Engineer: The target is a Sel1 repeat family protein from Psychrobacter.

Target sequence: MAQASLGSGYSLGRDGLSKDKVKSFYWFNKAAEQGHASSQYLTGFNYRDGSGVRQDYQKALYWLKKSSDQRYAPAQFSLGIMYSMGEGVRQNKSTAKEWFGKACDNGAQEGCNSYRRLNEQGY

Starting minibinder: EEEEEEEFIEELIEEFEEELEENPDSEKVVNKYMSKLKKSGVSSSRISRKVYQVLMRYIALYLILRLSQ

Predicted structure:
């Protein structure tokens, strides 16, 4: 909890902290190792974009999958995007549709919309 | 035209951040701002997915700070 709060504080420049992507990633990664689903999502997101850390799609997939296993819808949606675009995996829109469906089931409305669009395209 | 769309999106995100601080019902706030995006005439699925990812990232960041009280 304190680790995740430091991560957010450095990301947003809040709670007496200046914006610092590297320190933000450091603290989110620490919290992710402790099993915090939202911190696992943010760690994976940062690896995907290279924010505060060297971009690494394999590590992004690893942390997003950990967060998804805890039913964290934003991570499930991000996995849908990665399969849809072939980031770190072979592109597969049927697999992307499945991830968007999981995100939809866990409350992410754009997951429902993305699932529907792919379904209409025959995937 | 791209500068106008980027400026619009930046303003939309600023409004979103202010509303999150006042109203912690994150899913309703996301849906509101996705609806504003749709009404603005920006219909590209690429842009919609990009904006949604930004909004969800911000929600995660703010909720973490709120729960640390």
């Amino acid at each position: 909890m304190a680790q995740a709060s430091l991560g957010s504080g450095y990301s947003l420049g809040r709670d007496g902290l200046s914006k610092d992507k590297v320190k933000s990633f450091y603290w989110f990664n620490k919290a992710a190792e402790q099993g915090h689903a939202s911190s696992q999502y943010l760690t994976g997101f940062n690896y995907r974009d290279g924010s505060g850390v060297r971009q690494d799609y394999q590590k992004a997939l690893y942390w997003l999958k950990k967060s998804s296993d805890q039913r964290y819808a934003p991570a499930q949606f991000s996995l849908g995007i990665m399969y849809s675009m072939g980031e770190g995996v072979r592109q597969n829109k049927s697999t992307a549709k499945e991830w968007f469906g999981k995100a939809c089931d866990n409350g992410a409305q754009e997951g429902c919309n993305s699932y529907r669009r792919l379904n209409e395209q025959g995937y | 035209e791209e500068e106008e769309e980027e400026e619009f999106i930046e303003e939309l995100i600023e409004e979103f951040e202010e509303e999150l601080e006042e109203n912690p019902d994150s899913e309703k706030v996301v849906n509101k701002y996705m609806s504003k995006l749709k009404k603005s005439g920006v219909s590209s699925s690429r842009i919609s997915r990009k904006v949604y990812q930004v909004l969800m990232r911000y929600i995660a960041l703010y909720l973490i700070l709120r729960l640390s009280q």

Analyst: All structures and effects discussed here are model predictions, plausible but not confirmed by measurement.

Engineer: What does Arg57→Lys do in the binder? The arginine hydrogen-bonds to target Ser11 and rests against Phe45.

Analyst: Predicted binding is essentially unchanged, so the starting design remains the current lead. Lysine keeps the Phe45 contact without the hydrogen bond, suggesting that bond adds little.

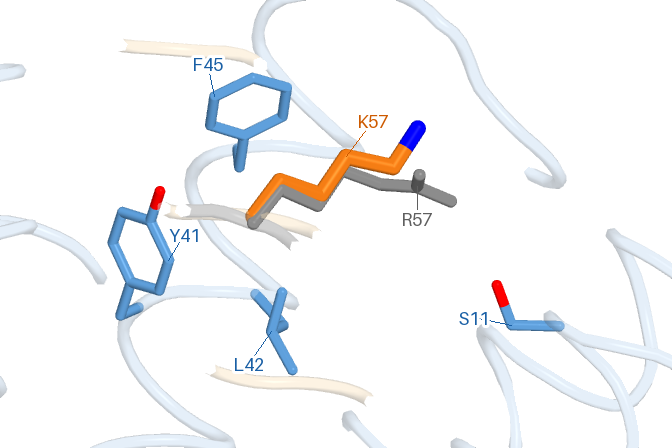
Arg57→Lys, old side chain gray and new orange, with target Ser11, Tyr41, Leu42 and Phe45 in blue. Each close-up shows one of several predicted models, with close polar atoms joined by dashes; the text goes by what most predictions agree on, which may be fewer bonds.

Engineer: And Glu27→Asn in helix 2, where the glutamate has no stable target contact?

Analyst: No real change in binding is predicted. Asparagine only grazes target Gly107, probably too peripheral to matter.

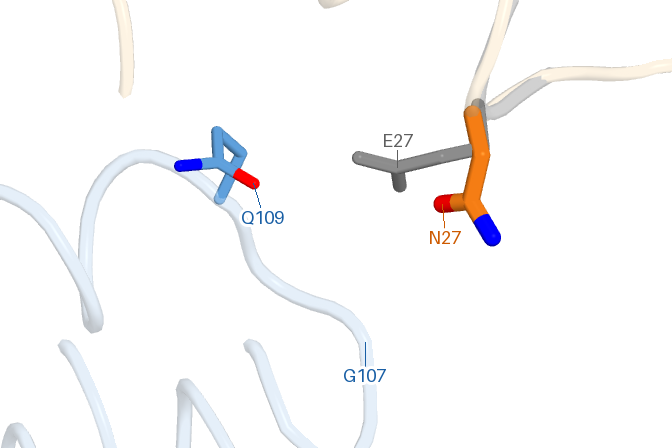
Glu27→Asn near target Gly107 and Gln109.

Engineer: How about Arg57→Leu/Ile64→Val in helix 3? The arginine meets target Ser11 and Phe45; the isoleucine meets Ala4, Ser8 and Phe28.

Analyst: Binding is expected to stay similar. The Ser11 and Phe28 contacts go, but both replacements keep the others, which apparently suffice.

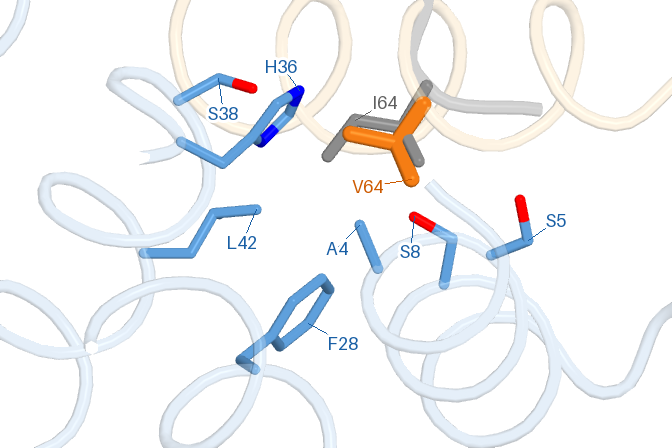
Ile64→Val with target Ala4, Ser8 and Phe28.

Engineer: What about Ala60→Met? The alanine lies against target Tyr41 and Leu42.

Analyst: That is predicted to weaken binding greatly. No reliable bound arrangement emerges; possibly methionine needs more room than this spot offers.

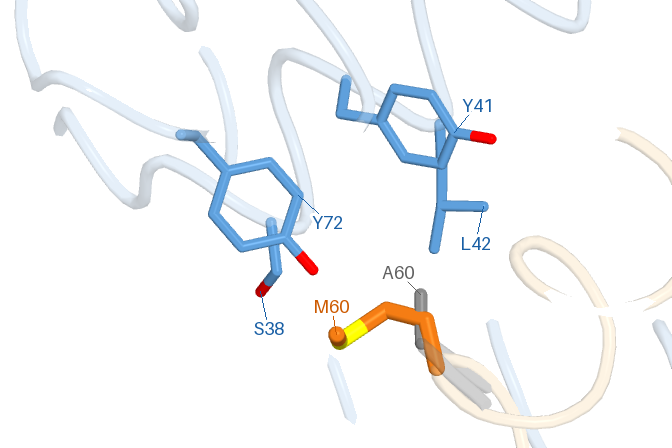
Ala60→Met among target Ser38, Tyr41, Leu42 and Tyr72.

Engineer: And Tyr52→Thr, replacing a ring that touches target Phe77 and Glu110?

Analyst: Predicted binding holds steady. Threonine reaches both partners, so the ring seems dispensable in this design.

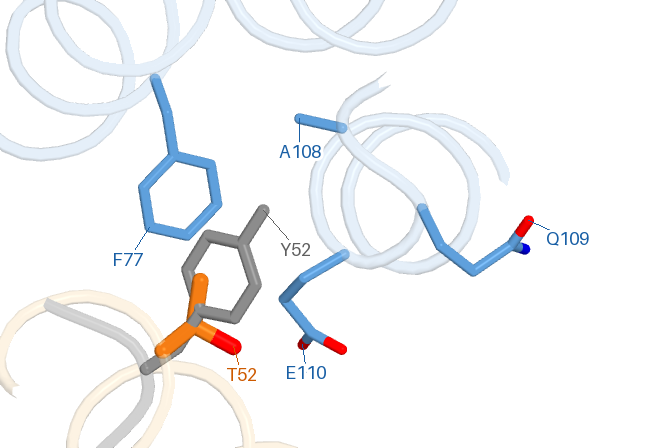
Tyr52→Thr beside target Phe77 and Glu110.

Engineer: What happens with Ile64→Glu, where isoleucine contacts target Ala4, Ser8 and Phe28?

Analyst: It is predicted to weaken binding. Glutamate hydrogen-bonds to target Ser38 and makes a backbone hydrogen bond with Ser5, but leaves Ser8 and Phe28. Valine also gave up Phe28, so the likelier cost is partly burying a charge.

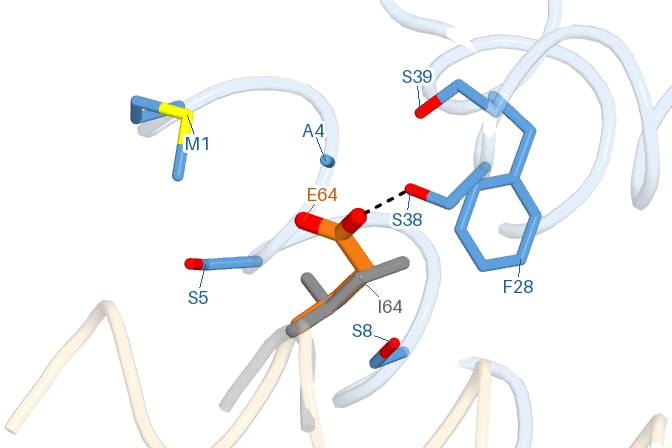
Ile64→Glu with target Ala4, Ser5, Ser8, Phe28 and Ser38.

Engineer: And Asn31→Tyr/Gln53→Lys? Asn31 has no lasting partner, while Gln53 touches target Phe45, Phe77 and Ile81 and hydrogen-bonds to Arg48.

Analyst: The pair is predicted to weaken binding. Tyr31 stays unengaged, while lysine retains only Phe45 and brings positive charge near target Arg48. Repulsion and lost packing are plausible causes, though neither substitution is isolated.

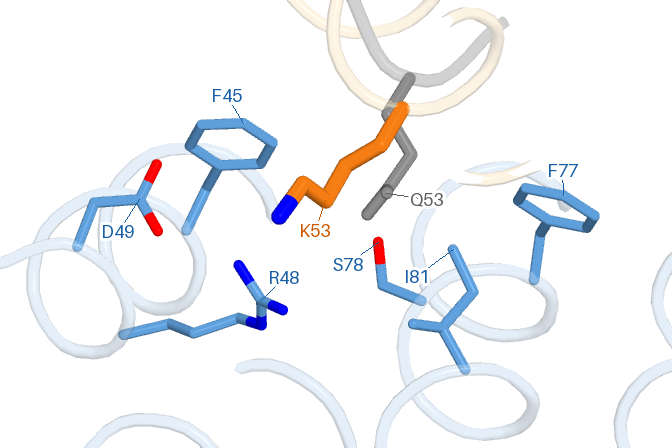
Gln53→Lys near target Phe45, Arg48, Phe77 and Ile81.

Engineer: How does Ala60→Tyr/Ile64→Ala fare? The alanine adjoins target Tyr41 and Leu42, the isoleucine Ala4, Ser8 and Phe28.

Analyst: It is predicted to weaken binding sharply, and the binder cannot be placed reliably. Crowding at 60 would fit the methionine result, but trimming 64 may contribute.

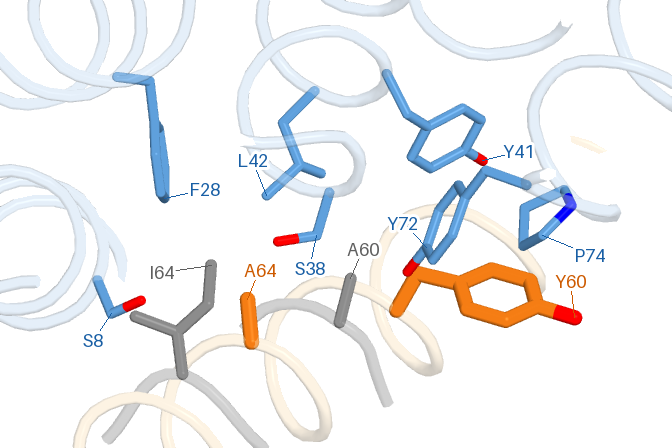
Ala60→Tyr/Ile64→Ala with target Ser8, Phe28, Tyr41 and Leu42.

Engineer: What about Arg57→Tyr, at the arginine contacting target Ser11 and Phe45?

Analyst: This is predicted to strengthen binding greatly, and the variant becomes the current lead. Tyrosine lies against target Leu42, Phe45 and Asn46 and hydrogen-bonds to Asn46, while binder Tyr52 gains a hydrogen bond to the target's Gln109 backbone. A ring with a polar tip probably fits this patch as lysine and leucine cannot.

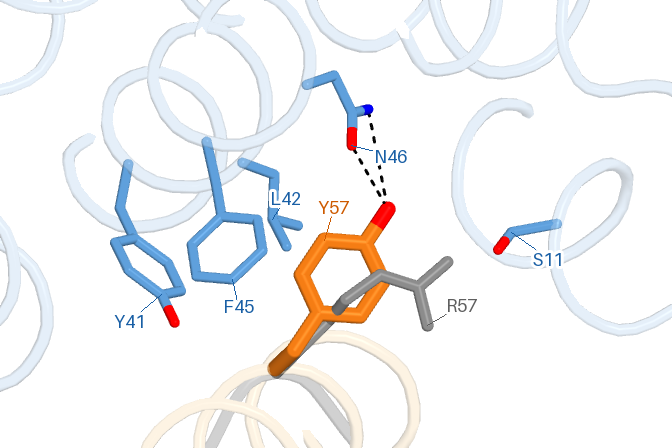
Arg57→Tyr with target Ser11, Leu42, Phe45 and Asn46.

Engineer: On that lead, what does Val29→Leu/Ser48→Leu do? Val29 has no stable target contact, and Ser48 just brushes target Glu110.

Analyst: Together they are predicted to strengthen binding, and both join the current lead. Their own contacts hardly change, leaving the gain without a direct explanation. Binder Ser45 now hydrogen-bonds to target Arg117, and binder Arg49 reaches target Phe100 and Ser114, so helix 3 may settle differently.

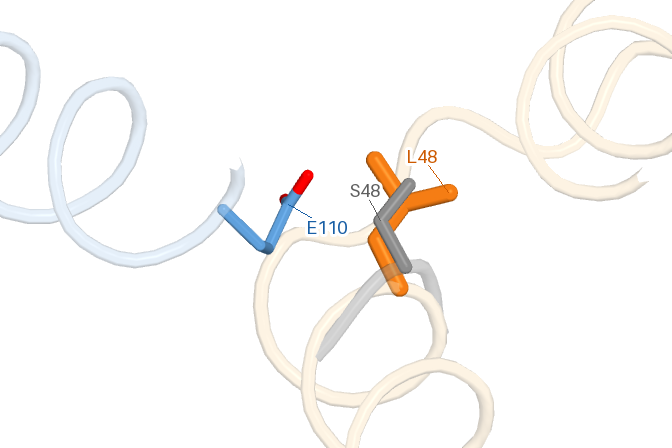
Ser48→Leu beside target Glu110.

Engineer: And Ser45→Val/Ile59→Ala? The serine has that bond to target Arg117; the isoleucine has no regular partner.

Analyst: Predicted binding is comparable, so the current lead stays. Valine touches Arg117 without the hydrogen bond. A new salt bridge from binder Lys38 to target Glu110 may compensate.

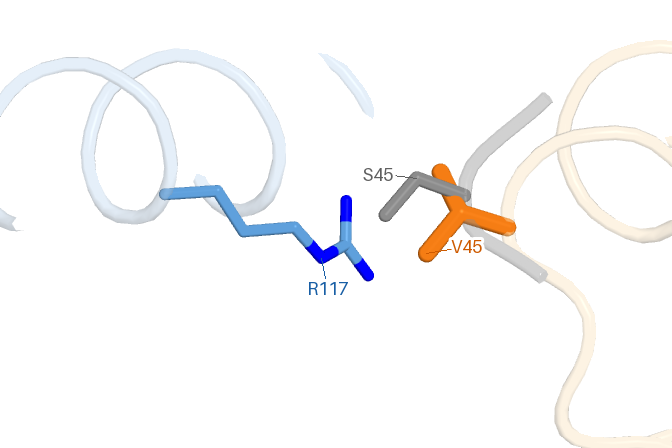
Ser45→Val beside target Arg117.

Engineer: What about Leu63→Ser, at a leucine without persistent target contact?

Analyst: The predicted effect on binding is neutral. Serine makes no stable contact either, consistent with a position outside the interface.

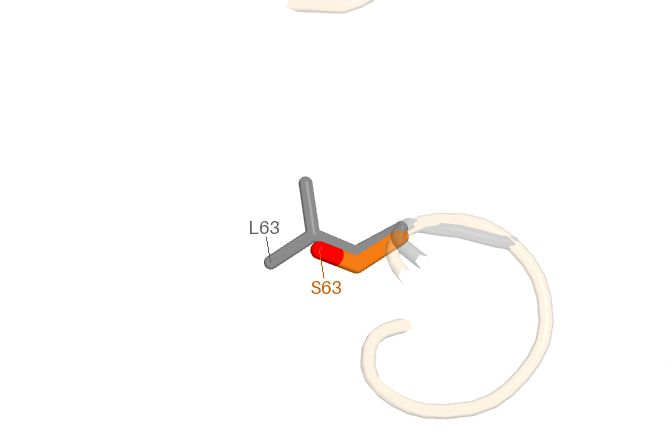
Leu63→Ser, with no target residue near enough to draw.

Engineer: And Arg49→Phe? The arginine lies along target Phe77, Ile81 and Phe100 and hydrogen-bonds to Ser114, close to positively charged Arg117.

Analyst: The substitution is predicted to weaken binding. Phenylalanine keeps the packing but cannot hydrogen-bond to Ser114, and binder Ser45 and Tyr52 lose their hydrogen bonds too. Those losses apparently outweigh any relief from repulsion.

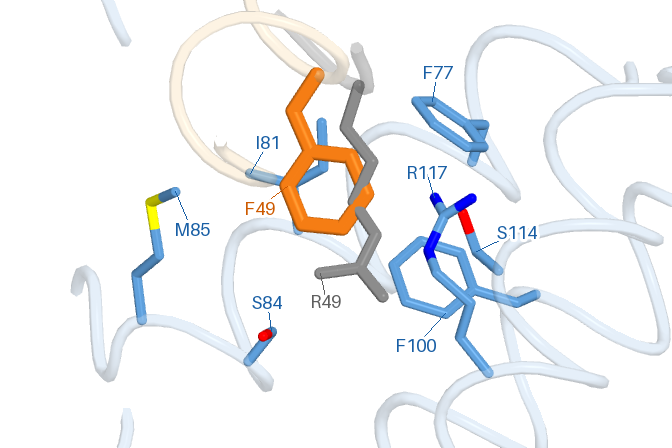
Arg49→Phe among target Phe77, Ile81, Phe100, Ser114 and Arg117.

Engineer: How about Met34→His/Tyr57→Gln? The methionine skims target Glu110; the tyrosine engages Leu42, Phe45 and Asn46.

Analyst: This variant is predicted to weaken binding severely. Histidine contacts Glu110, but glutamine keeps only Phe45. Losing the tyrosine is the likely cause, given its earlier effect alone, though histidine may share responsibility.

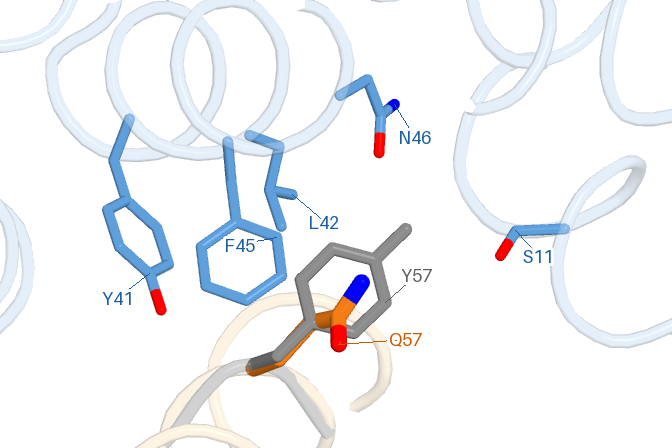
Tyr57→Gln with target Leu42, Phe45 and Asn46.

Engineer: And Arg49→Tyr/Gln53→Asp? Both original residues touch target Phe77 and Ile81, and they hydrogen-bond to Ser114 and Arg48 respectively.

Analyst: Binding is predicted to weaken, even though aspartate forms a salt bridge with target Arg48 and a hydrogen bond to Ser78. Both positions lose Phe77, and the Ser114 hydrogen bond disappears, so either substitution could be responsible.

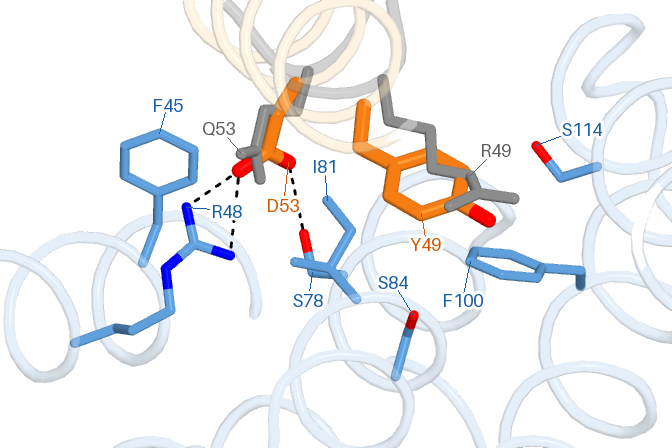
Arg49→Tyr/Gln53→Asp with target Arg48, Ser78, Ile81 and Ser114.

Engineer: What does Ala60→Leu do, at the alanine facing target Tyr41 and Leu42?

Analyst: It is predicted to weaken binding greatly. Leucine keeps both and adds target Ser38, but binder Gln53 loses target Phe77 and binder Met56 loses target Pro74. Extra bulk probably props the helix away, in line with the methionine and tyrosine variants.

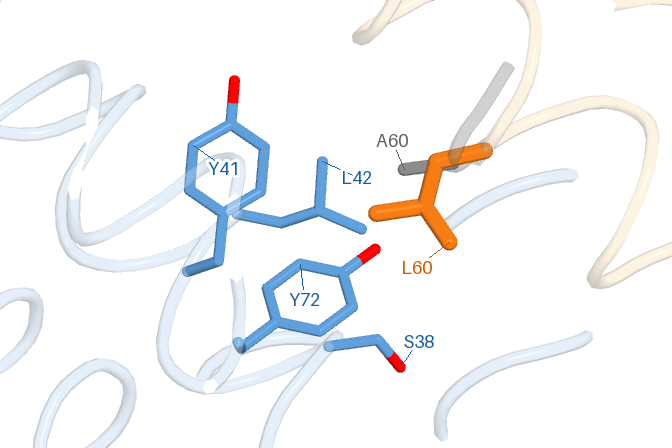
Ala60→Leu among target Ser38, Tyr41, Leu42 and Tyr72.

Engineer: And Met56→Gln/Leu61→Lys? The methionine touches target Pro74. The leucine contacts target Ser11, Leu12, Phe28 and Leu42, with a backbone hydrogen bond to Ser8.

Analyst: Expected binding is about the same. Both keep their partners, and lysine hydrogen-bonds to Ser11. Its hydrocarbon stem probably stands in for leucine.

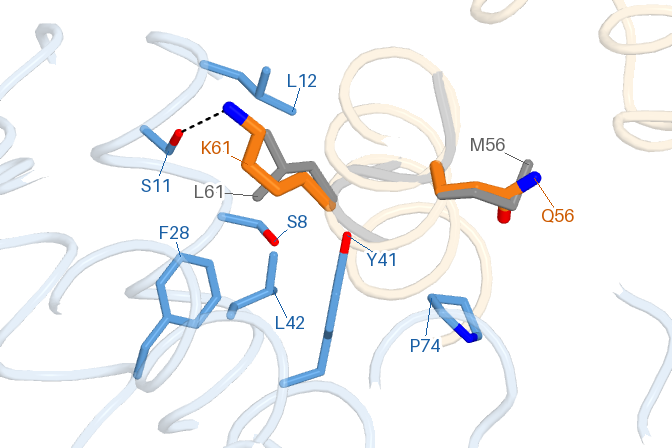
Met56→Gln/Leu61→Lys with target Ser11, Leu12, Phe28, Leu42 and Pro74.

Engineer: What about Leu48→Gly/Tyr52→Asn? The leucine grazes target Glu110; the tyrosine touches Phe77, Ala108 and Glu110 and hydrogen-bonds to the Gln109 backbone.

Analyst: The combination is predicted to weaken binding drastically. Glycine has no stable contact, and asparagine retains only Glu110. Glycine may loosen the helix, and losing Phe77, which threonine kept, may also matter; the effects cannot be separated.

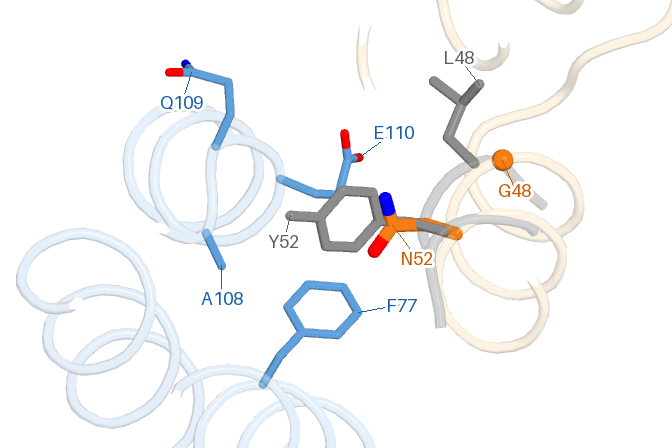
Leu48→Gly/Tyr52→Asn near target Phe77, Ala108, Gln109 and Glu110.

Engineer: Which design is best overall?

Analyst: The one carrying Val29→Leu/Ser48→Leu/Arg57→Tyr, which together are predicted to strengthen binding greatly over the start.

Its sequence: EEEEEEEFIEELIEEFEEELEENPDSEKLVNKYMSKLKKSGVSSSRILRKVYQVLMYYIALYLILRLSQ

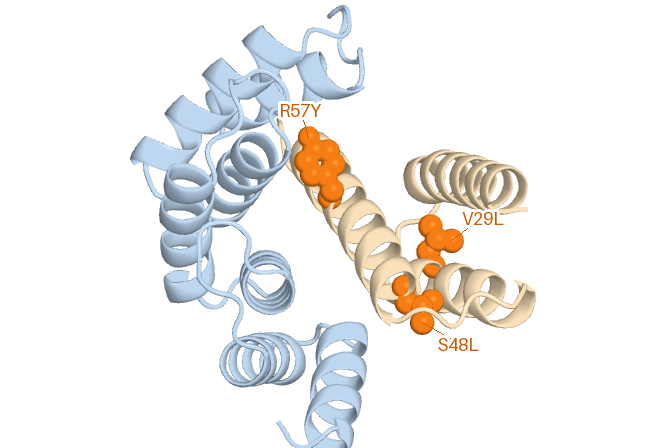
The final complex, target pale blue and binder pale orange, with Val29→Leu/Ser48→Leu/Arg57→Tyr as orange spheres.

Engineer: What does this target want from a binder?

Analyst: The predictions favor an interface carried by helix 3, combining nonpolar packing with hydrogen bonds. The clearest preferences are tyrosine at binder position 57, against target Leu42, Phe45 and Asn46, and a small alanine at 60. They also favor keeping binder Arg49 and Gln53, which both pack and hydrogen-bond, a side chain at 52 that reaches target Phe77, hydrocarbon length at 61, and a nonpolar residue at 64. Leucines at 29 and 48 are favored as a pair.

They argue against bulk at 60, negative charge at 64 and aromatic rings at 49. Less certainly, since these come only in pairs, they disfavor lysine at 53, glycine at 48 and asparagine at 52.